Mutations in a helical minibinder modelled against a Flavobacteriaceae IPExxxVDY family protein

A tyrosine on one of the target's helices lay against both helices of the starting binder, offering a ring for nonpolar contact and a hydroxyl for hydrogen bonding. The target was an IPExxxVDY family protein from Flavobacteriaceae, possibly a single domain of it, and the binder had 68 residues.

Target sequence: MAAVYKISEELFDDSFRLIAIHTNLEGYQLAYFINSVSELRLKRSFKDLKIKEVTYPYYEWLDEFTETEWLLITNKVLQDIAVDSIGLFGQGSAQATNFLVAERKDVDFFLKINLENETQVSETLERIKGIPRVRMAYSLEAETLKSKQNLIF

Starting binder sequence: SEEKKKLIKEIIDQYGIIIFLLEQIIWTIERLKKDPENAEKYIKQIKDEIKILKKDVKEFEKLLKELQ

Computed backbone of the complex, before any changes:
Amino acid sequence: MAAVYKISEELFDDSFRLIAIHTNLEGYQLAYFINSVSELRLKRSFKDLKIKEVTYPYYEWLDEFTETEWLLITNKVLQDIAVDSIGLFGQGSAQATNFLVAERKDVDFFLKINLENETQVSETLERIKGIPRVRMAYSLEAETLKSKQNLIF
Amino acid sequence: SEEKKKLIKEIIDQYGIIIFLLEQIIWTIERLKKDPENAEKYIKQIKDEIKILKKDVKEFEKLLKELQ
């Protein structure tokens, strides 16, 4: 008996593009600026991405003319955890940092695109680079990531 | 001046960010209406979003004072 997982059979998991973004902007601020400099219309998704009990917020836009899906996903989340030690005045709490792509802790956000249109991806990348508080943005090949499977959803 | 134009651009962007966040709050309220079994989750999210909204309004006020 084998567990059946769908992750390796989808045609789109080999065809998506990835833009890494380095910024001190919060996710909603970055989504706003991307919408203001490009044709994207990112909107907070009804769903969060959940990996091993950790929740990652994301913004999404489905371009219905091209059937292209754009996802802006945070790489880093802070999660409150209960501290097991009990002090004289009760228990404390702490925050743990979780990464969607742990081998690239330097990246703040990923923009995932299920599209083969290099012109549109390249144009969007250049627009993102022009956002004043974006320190760096560049194309990243998902095949180089150990955590690629976390980006297939 | 170029300095004044930059400040005005920042004010407009801050206004846009506030509107974008308000639209996100509306989205969360619509989720609450459609999925009341998860009401506590959505209410917490709305409270967190309002807390951020108050912070962003204060930043807007700060930018307006710098214009004067």
């Amino acid at each position: 008996m084998a567990a059946v997982y769908k992750i390796s059979e989808e045609l789109f998991d080999d065809s998506f593009r990835l833009i890494a973004i380095h910024t001190n902007l919060e996710g909603y601020q970055l989504a706003y600026f991307i919408n203001s400099v490009s044709e994207l219309r990112l909107k907070r998704s009804f769903k969060d991405l959940k990996i091993k009990e950790v929740t990652y917020p994301y913004y999404e836009w489905l371009d219905e003319f091209t059937e292209t899906e754009w996802l802006l996903i945070t790489n880093k989340v802070l999660q409150d955890i209960a501290v097991d030690s009990i002090g004289l005045f009760g228990q404390g709490s702490a925050q743990a940092t979780n990464f969607l792509v742990a081998e690239r802790k330097d990246v703040d956000f990923f923009l995932k695109i299920n599209l083969e249109n290099e012109t549109q991806v390249s144009e969007t990348l250049e627009r993102i680079k022009g956002i004043p508080r974006v320190r760096m943005a560049y194309s990243l090949e998902a095949e180089t990531l150990k955590s690629k499977q976390n980006l297939i959803f | 001046s170029e300095e004044k134009k930059k400040l005005i651009k920042e004010i407009i962007d801050q206004y846009g960010i506030i509107i974008f966040l308000l639209e996100q709050i509306i989205w969360t309220i619509e989720r609450l209406k459609k999925d009341p079994e998860n009401a506590e989750k959505y209410i917490k999210q709305i409270k967190d979003e309002i807390k951020i909204l108050k912070k962003d309004v204060k930043e807007f006020e700060k930018l307006l004072k710098e214009l004067q």

That tyrosine, target Y28, belonged to a helical patch with Q29, A31, Y32 and F33. Nearby were Y59, on a strand, and a loop running from L42 to D48. All structures and outcomes below were computed, and none was measured. Each mutant was made from the best design so far and compared with it, and mutated positions always refer to the binder.

Mutant 1. The mutation was R to Q at position 31, in the first helix, where the arginine had rested against target F46. Predicted affinity fell, and the mutation was dropped. Q31 and binder W27 gained hydrogen bonds to the loop backbone, but side-chain packing with the loop was lost at positions 24, 27 and 31. The new bonds apparently did not make up for it.

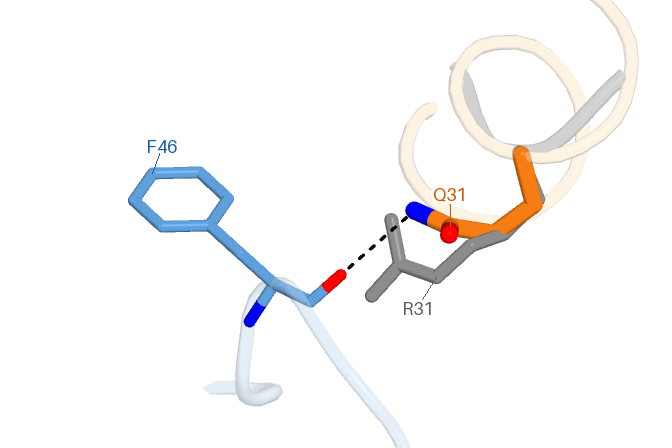
R to Q at position 31 beside target F46, with the old binder laid onto the new pose; in close-ups the old side chain is gray, the new one orange and target residues blue. Only one of the repeated predictions is pictured each time, with dashes for its possible hydrogen bonds; a bond that most other predictions lack is treated as absent in the text.

Mutant 2. Three first-helix mutations were combined: I to V at position 12, I to Y at position 17 and Q to R at position 24. I12 had grazed target Y32, I17 had nestled among target Y28, Q29, Y32 and F33, and Q24 had touched target R44 and hydrogen-bonded to target Y59. The set yielded a far looser predicted binder and was rejected. The complex could not be modelled reliably. Crowding by the tyrosine was plausible, but no single mutation could be blamed.

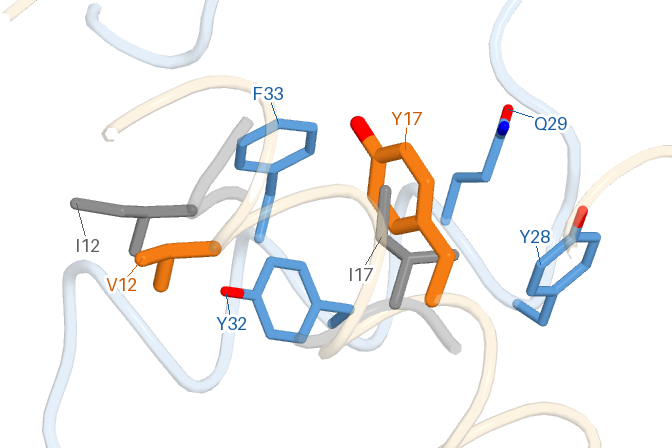
I to Y at position 17 and I to V at position 12, with target Y28, Q29, Y32 and F33.

Mutant 3. The mutation was I to V at position 52, in the second helix, where the isoleucine had leaned on target Y28. It made the binder stick much less tightly in the prediction and was not kept. Valine still touched Y28, so the contacts did not explain the drop.

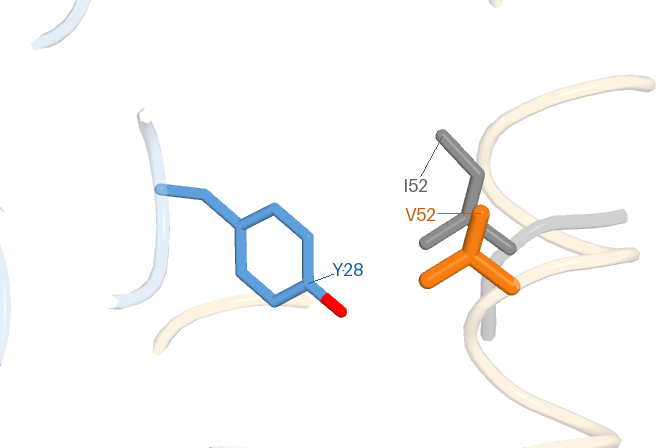
I to V at position 52, beside target Y28.

Mutant 4. The mutation was G to I at position 16, where the first helix had just brushed target Y32. Predicted recognition of the target was far poorer, and glycine was retained. No dependable binding pose emerged. Glycine lets a helix approach an aromatic ring closely, and a branched side chain probably did not fit.

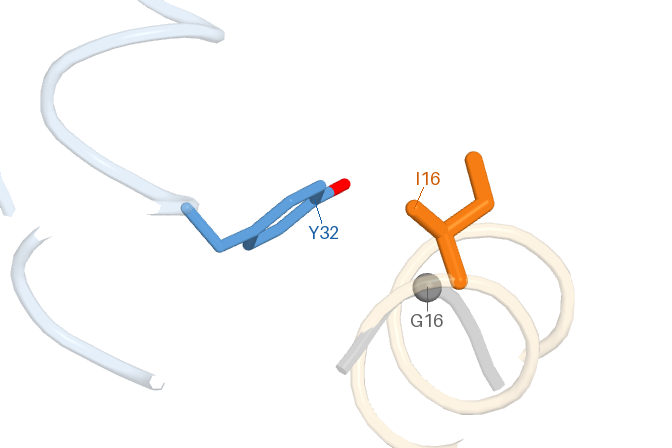
G to I at position 16, beside target Y32.

Mutant 5. The mutation was W to R at position 27, in the first helix, where the tryptophan had lain against target K43 and F46. Predicted affinity rose sharply, and this became the best design so far. Arginine kept those contacts and added a hydrogen bond to the backbone of target R44, while binder K41 bonded to the backbone of target F46. A long, flexible side chain probably suited this loop because its stem could pack while its tip reached a backbone carbonyl.

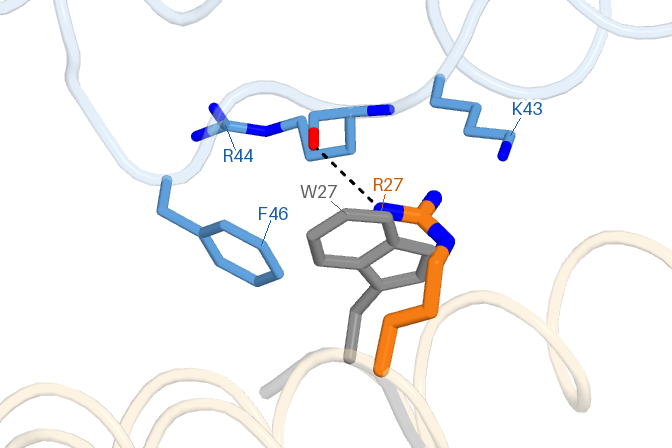
W to R at position 27, with target K43, R44 and F46.

Mutant 6. The mutation was D to E at position 56, in the second helix, where the aspartate had touched and hydrogen-bonded to target Y28. It yielded a tighter predicted binder and was carried forward alongside R27. Glutamate held on to Y28 and also hydrogen-bonded to target Q29, although the bond from binder K41 disappeared. The extra methylene probably supplied the necessary reach.

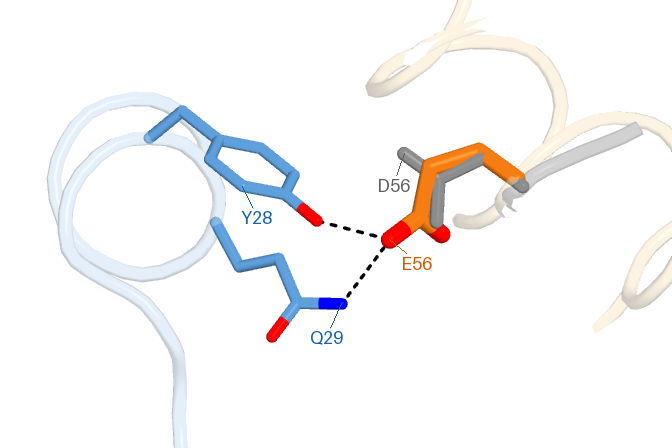
D to E at position 56, with target Y28 and Q29.

Mutant 7. The mutations were D to W at position 13, G to I at position 16 and I to W at position 17. D13 had touched target F33, G16 had skimmed target Y32, and I17 had sat among target Y28, Q29, Y32 and F33. Together they were predicted to make the binder stick far less tightly, and all were discarded. The binder could not be placed with confidence. Isoleucine at position 16 had done the same alone, so the effect of the tryptophans remained unknown.

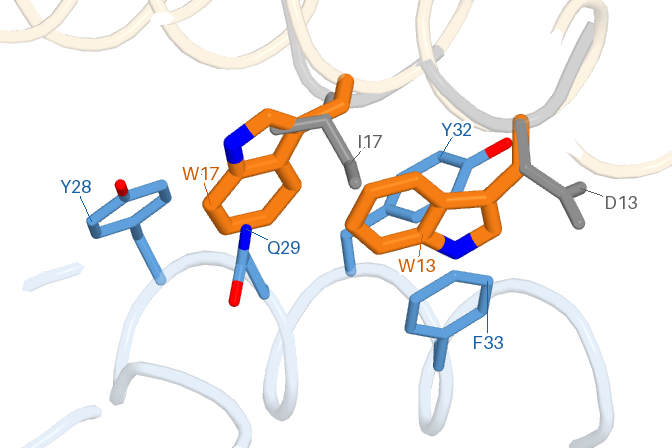
I to W at position 17 and D to W at position 13, with target Y28, Q29, Y32 and F33 and the mutant laid onto the earlier design's pose.

Mutant 8. The mutation was F to I at position 20, in the first helix, where the ring had fitted against target Y28, A31, Y32 and Y59. Predicted recognition was poorer, and phenylalanine stayed. Isoleucine no longer reached Y59, although binder D13 and Q24 gained hydrogen bonds to target Y32 and Y59, respectively. The smaller side chain probably filled this aromatic hollow less well.

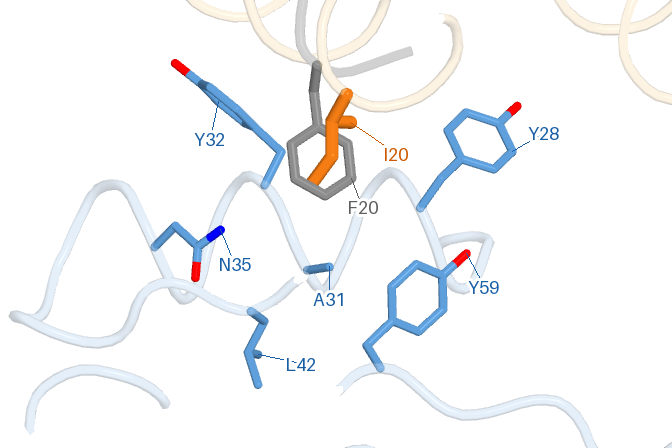
F to I at position 20, with target Y28, A31, Y32, N35, L42 and Y59.

Mutant 9. The mutation was R to Q at position 27, where the arginine's persistent contact in the current design had been with target K43. Predicted affinity went down, and arginine was retained. Glutamine hydrogen-bonded to the backbone of target R44 but lost K43, while binder D13 engaged target Y32. A backbone bond without the packing of a long side chain seemed insufficient.

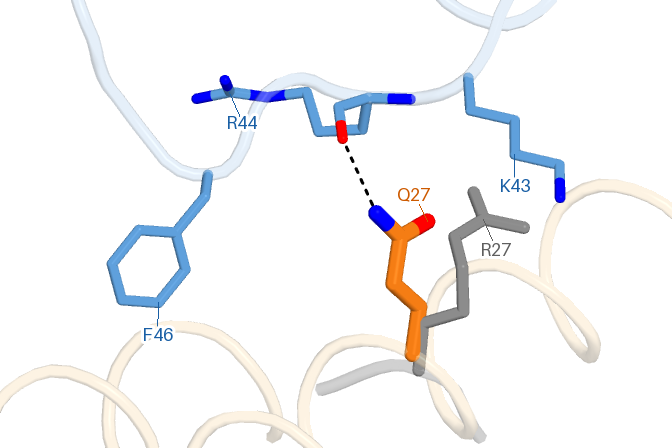
R to Q at position 27, with target K43, R44 and F46.

Mutant 10. The mutation was F to L at position 20, again replacing the ring that met target Y28, A31, Y32 and Y59. It yielded a looser predicted binder and was set aside. Of those partners, leucine kept only Y32, and new contacts from binder D13 and R27 did not compensate. As with isoleucine, an aliphatic side chain appeared to be a poor substitute for a broad, flat ring.

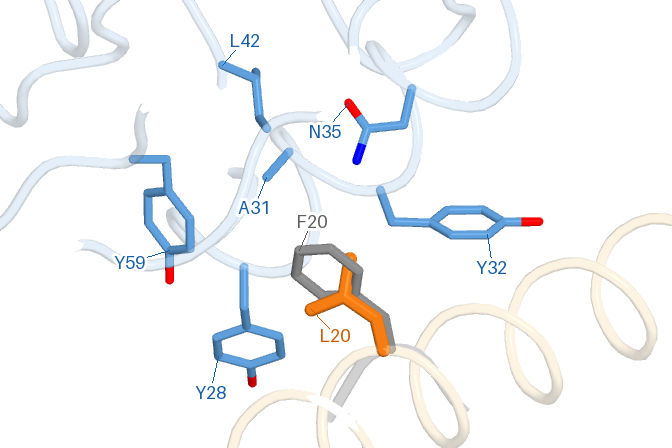
F to L at position 20, with target Y28, A31, Y32, N35, L42 and Y59.

Mutant 11. The mutation was G to V at position 16, where glycine had only lightly touched target Y32. The binder was predicted to stick much less tightly, and the mutation was rejected. Valine pressed against Y32, while binder I17 lost target Q29. The added bulk probably wedged the helix away from the target.

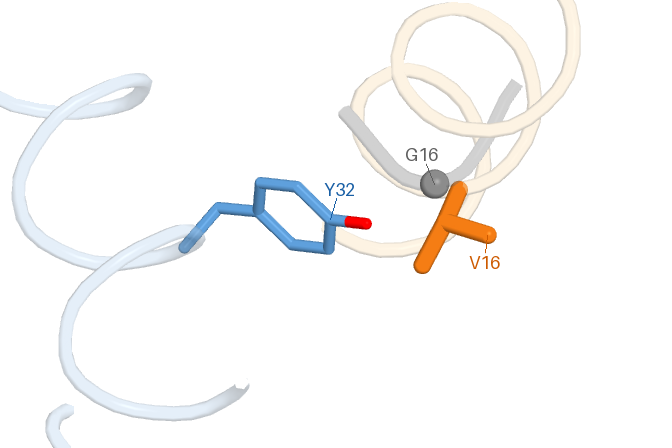
G to V at position 16, beside target Y32.

Mutant 12. The mutations were G to D at position 16, R to L at position 27 and E to Q at position 56. G16 had grazed target Y32, R27 had lain along target K43, and E56 had hydrogen-bonded to target Y28 and Q29. Predicted recognition was far poorer, and none was kept. L27 and Q56 preserved those contacts, but D16 pushed against Y32, binder F20 lost target Y28, and contacts along the loop shifted. Crowding at position 16 would fit the earlier mutants, although it was not isolated here.

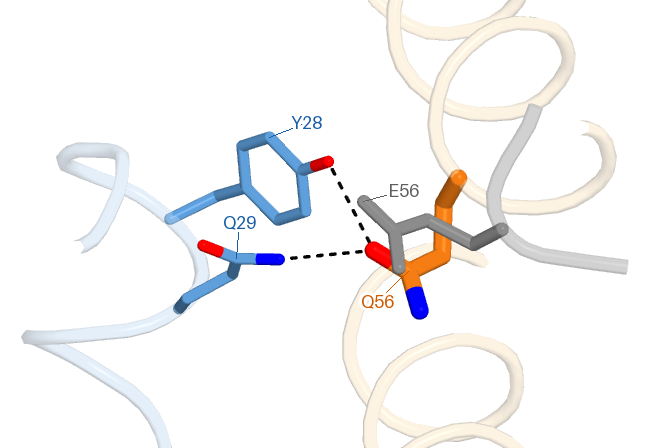
E to Q at position 56, with target Y28 and Q29.

Mutant 13. The mutation was R to Y at position 27, replacing the arginine alongside target K43. Predicted affinity dropped, so arginine remained. Tyrosine touched target K43 and F46, and binder T28 and Y42 also met F46, but binder E56 lost its bond to target Q29. Like the original tryptophan, this rigid ring may have adapted to the loop less readily than arginine.

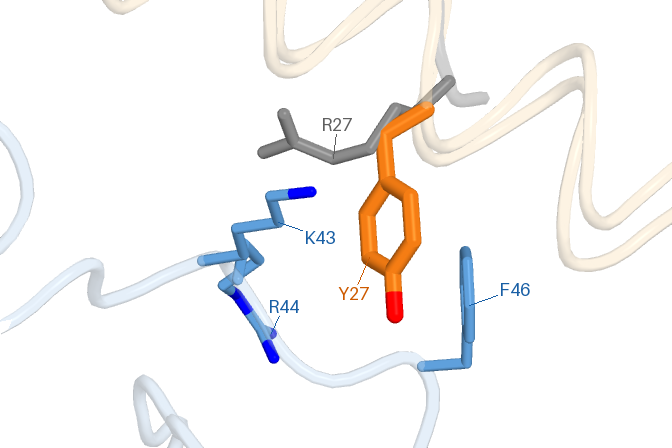
R to Y at position 27, with target K43, R44 and F46.

Mutant 14. The mutation was I to L at position 52, where isoleucine had rested on target Y28. It yielded a binder predicted to be about equivalent to the best design so far and was not adopted. Leucine also rested on Y28, suggesting that isoleucine's particular branching was not essential.

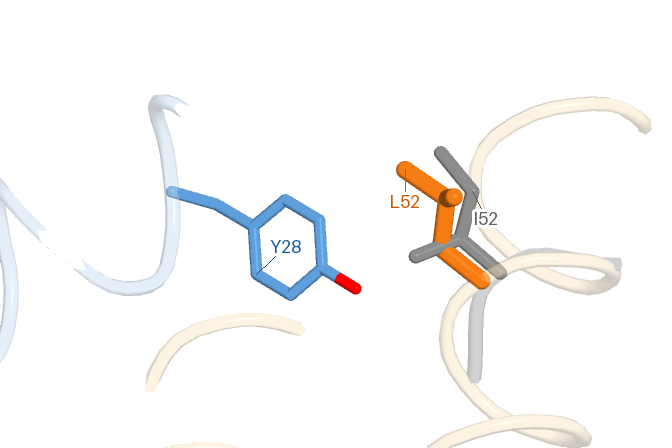
I to L at position 52, beside target Y28.

Mutant 15. The mutations were I to M at position 17, I to V at position 52 and E to L at position 56. All three original residues had touched target Y28; I17 had also met target Q29, Y32 and F33, and E56 had hydrogen-bonded to Y28 and Q29. The set made the binder stick less tightly in the prediction and was dropped. M17 lost Y28, V52 kept it, and L56 touched it but could form no side-chain hydrogen bonds. Any of these might have contributed, and V52 had already been unfavorable alone.

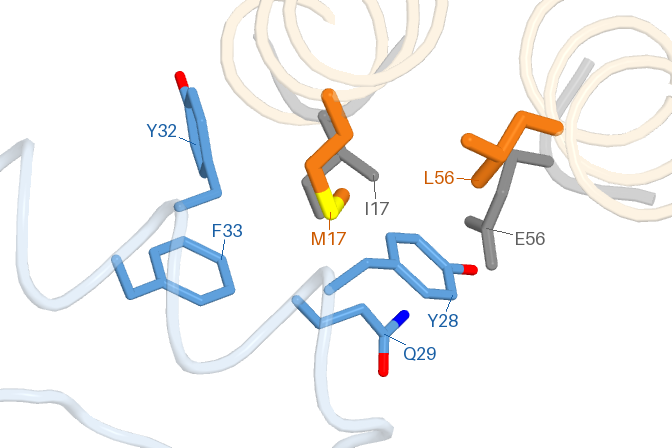
I to M at position 17 and E to L at position 56, with target Y28, Q29, Y32 and F33.

Mutant 16. The mutation was L to P at position 21, in the first helix, where leucine had touched target Y28. Predicted recognition was about equal, and leucine was kept. Proline made no lasting contact with the target, while binder Q24 and R27 gained contacts with the loop. The leucine's contact therefore seemed dispensable, although proline generally destabilizes a helix.

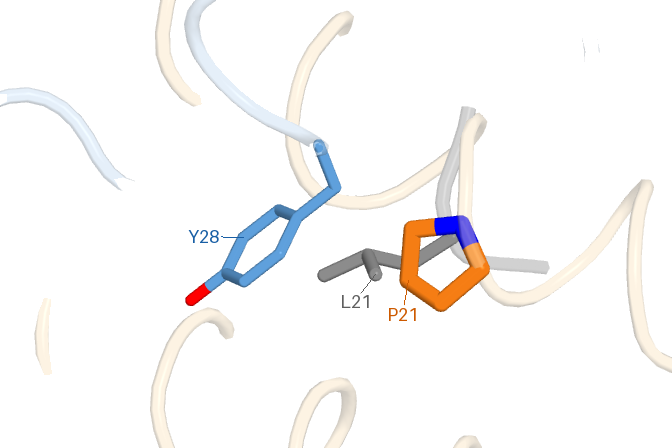
L to P at position 21, beside target Y28.

Mutant 17. Three second-helix mutations were combined: Q to R at position 45, E to F at position 49 and I to A at position 52. Q45 and E49 had made no consistent contact with the target, and I52 had leaned on target Y28. Predicted affinity rose, and all three were carried forward. R45 lay against target R44 and F46, hydrogen-bonded to the backbone of target S45 and F46, and formed a salt bridge with target D48. F49 settled against target R44, and A52 still touched Y28. The broader hold on the loop probably outweighed the nearness of binder R45 and R27 to the positive target R44 and K43, but no mutation could be credited individually.

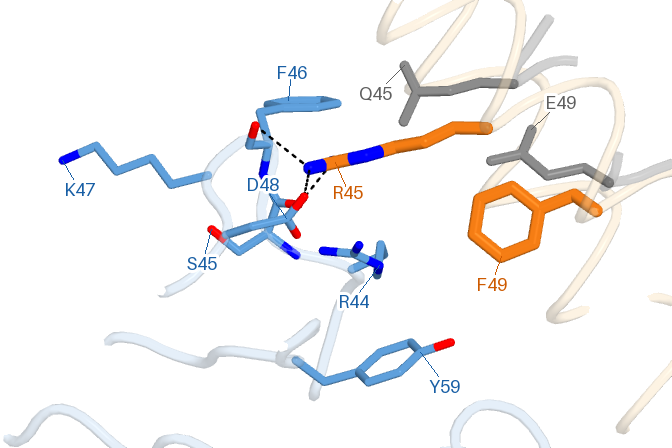
Q to R at position 45 and E to F at position 49, with target R44, S45, F46, K47, D48 and Y59.

Mutant 18. The mutation was Y to F at position 42, in the second helix, where the tyrosine had rested against target F46. It yielded an essentially equivalent predicted binder, and tyrosine was retained. Phenylalanine made the same contact, suggesting that the hydroxyl contributed little.

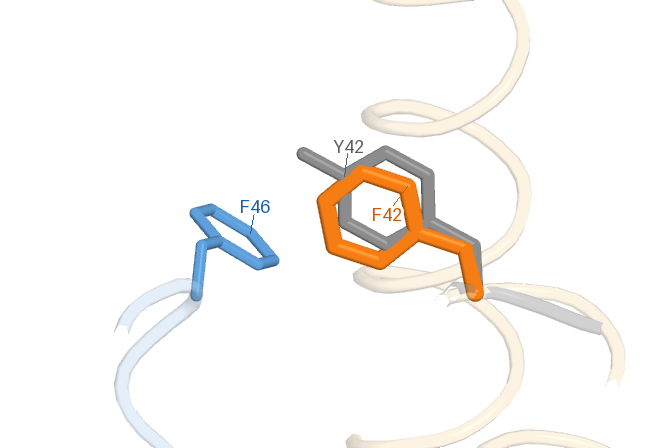
Y to F at position 42, beside target F46.

The best design overall was mutant 17, which differed from the start by R27, R45, F49, A52 and E56. It was predicted to bind far better than the starting design, and its interface was modelled with confidence.

Final binder sequence: SEEKKKLIKEIIDQYGIIIFLLEQIIRTIERLKKDPENAEKYIKRIKDFIKALKKEVKEFEKLLKELQ

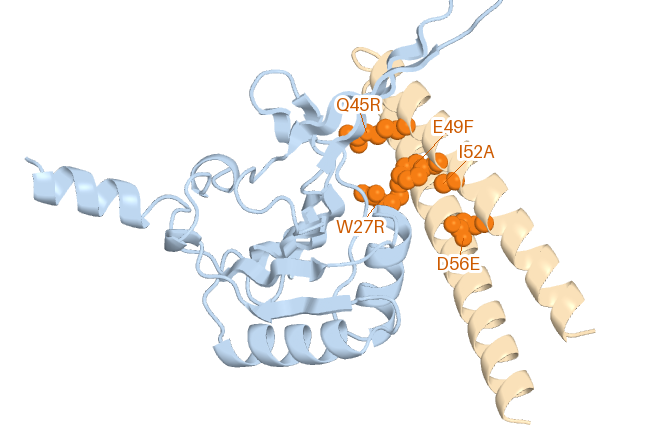
The whole final complex, with the target in pale blue, the binder in pale orange and the side chains that differ from the start as orange spheres.

At the target's helical patch, the predictions favored a close fit: glycine at binder position 16 beside target Y32, phenylalanine at position 20 reaching target Y59, and glutamate at position 56 bonding to target Y28 and Q29. Binder I17 lay central to this patch, and its replacements, tested only in combinations, all appeared in poorer mutants. Position 52 followed no simple size rule, since leucine was neutral, valine was unfavorable and alanine was present in the best design.

Along the target's loop, the predictions favored long side chains able to pack and donate hydrogen bonds. Arginine was preferred at binder positions 27 and 31 despite the loop's positive residues, and R45 and F49, introduced together with A52, extended the interface over target R44, F46 and D48. Either tyrosine or phenylalanine served at position 42. The predictions argued against added bulk at position 16, aliphatic replacements at position 20, glutamine at position 27 or 31, and aromatic rings at position 27.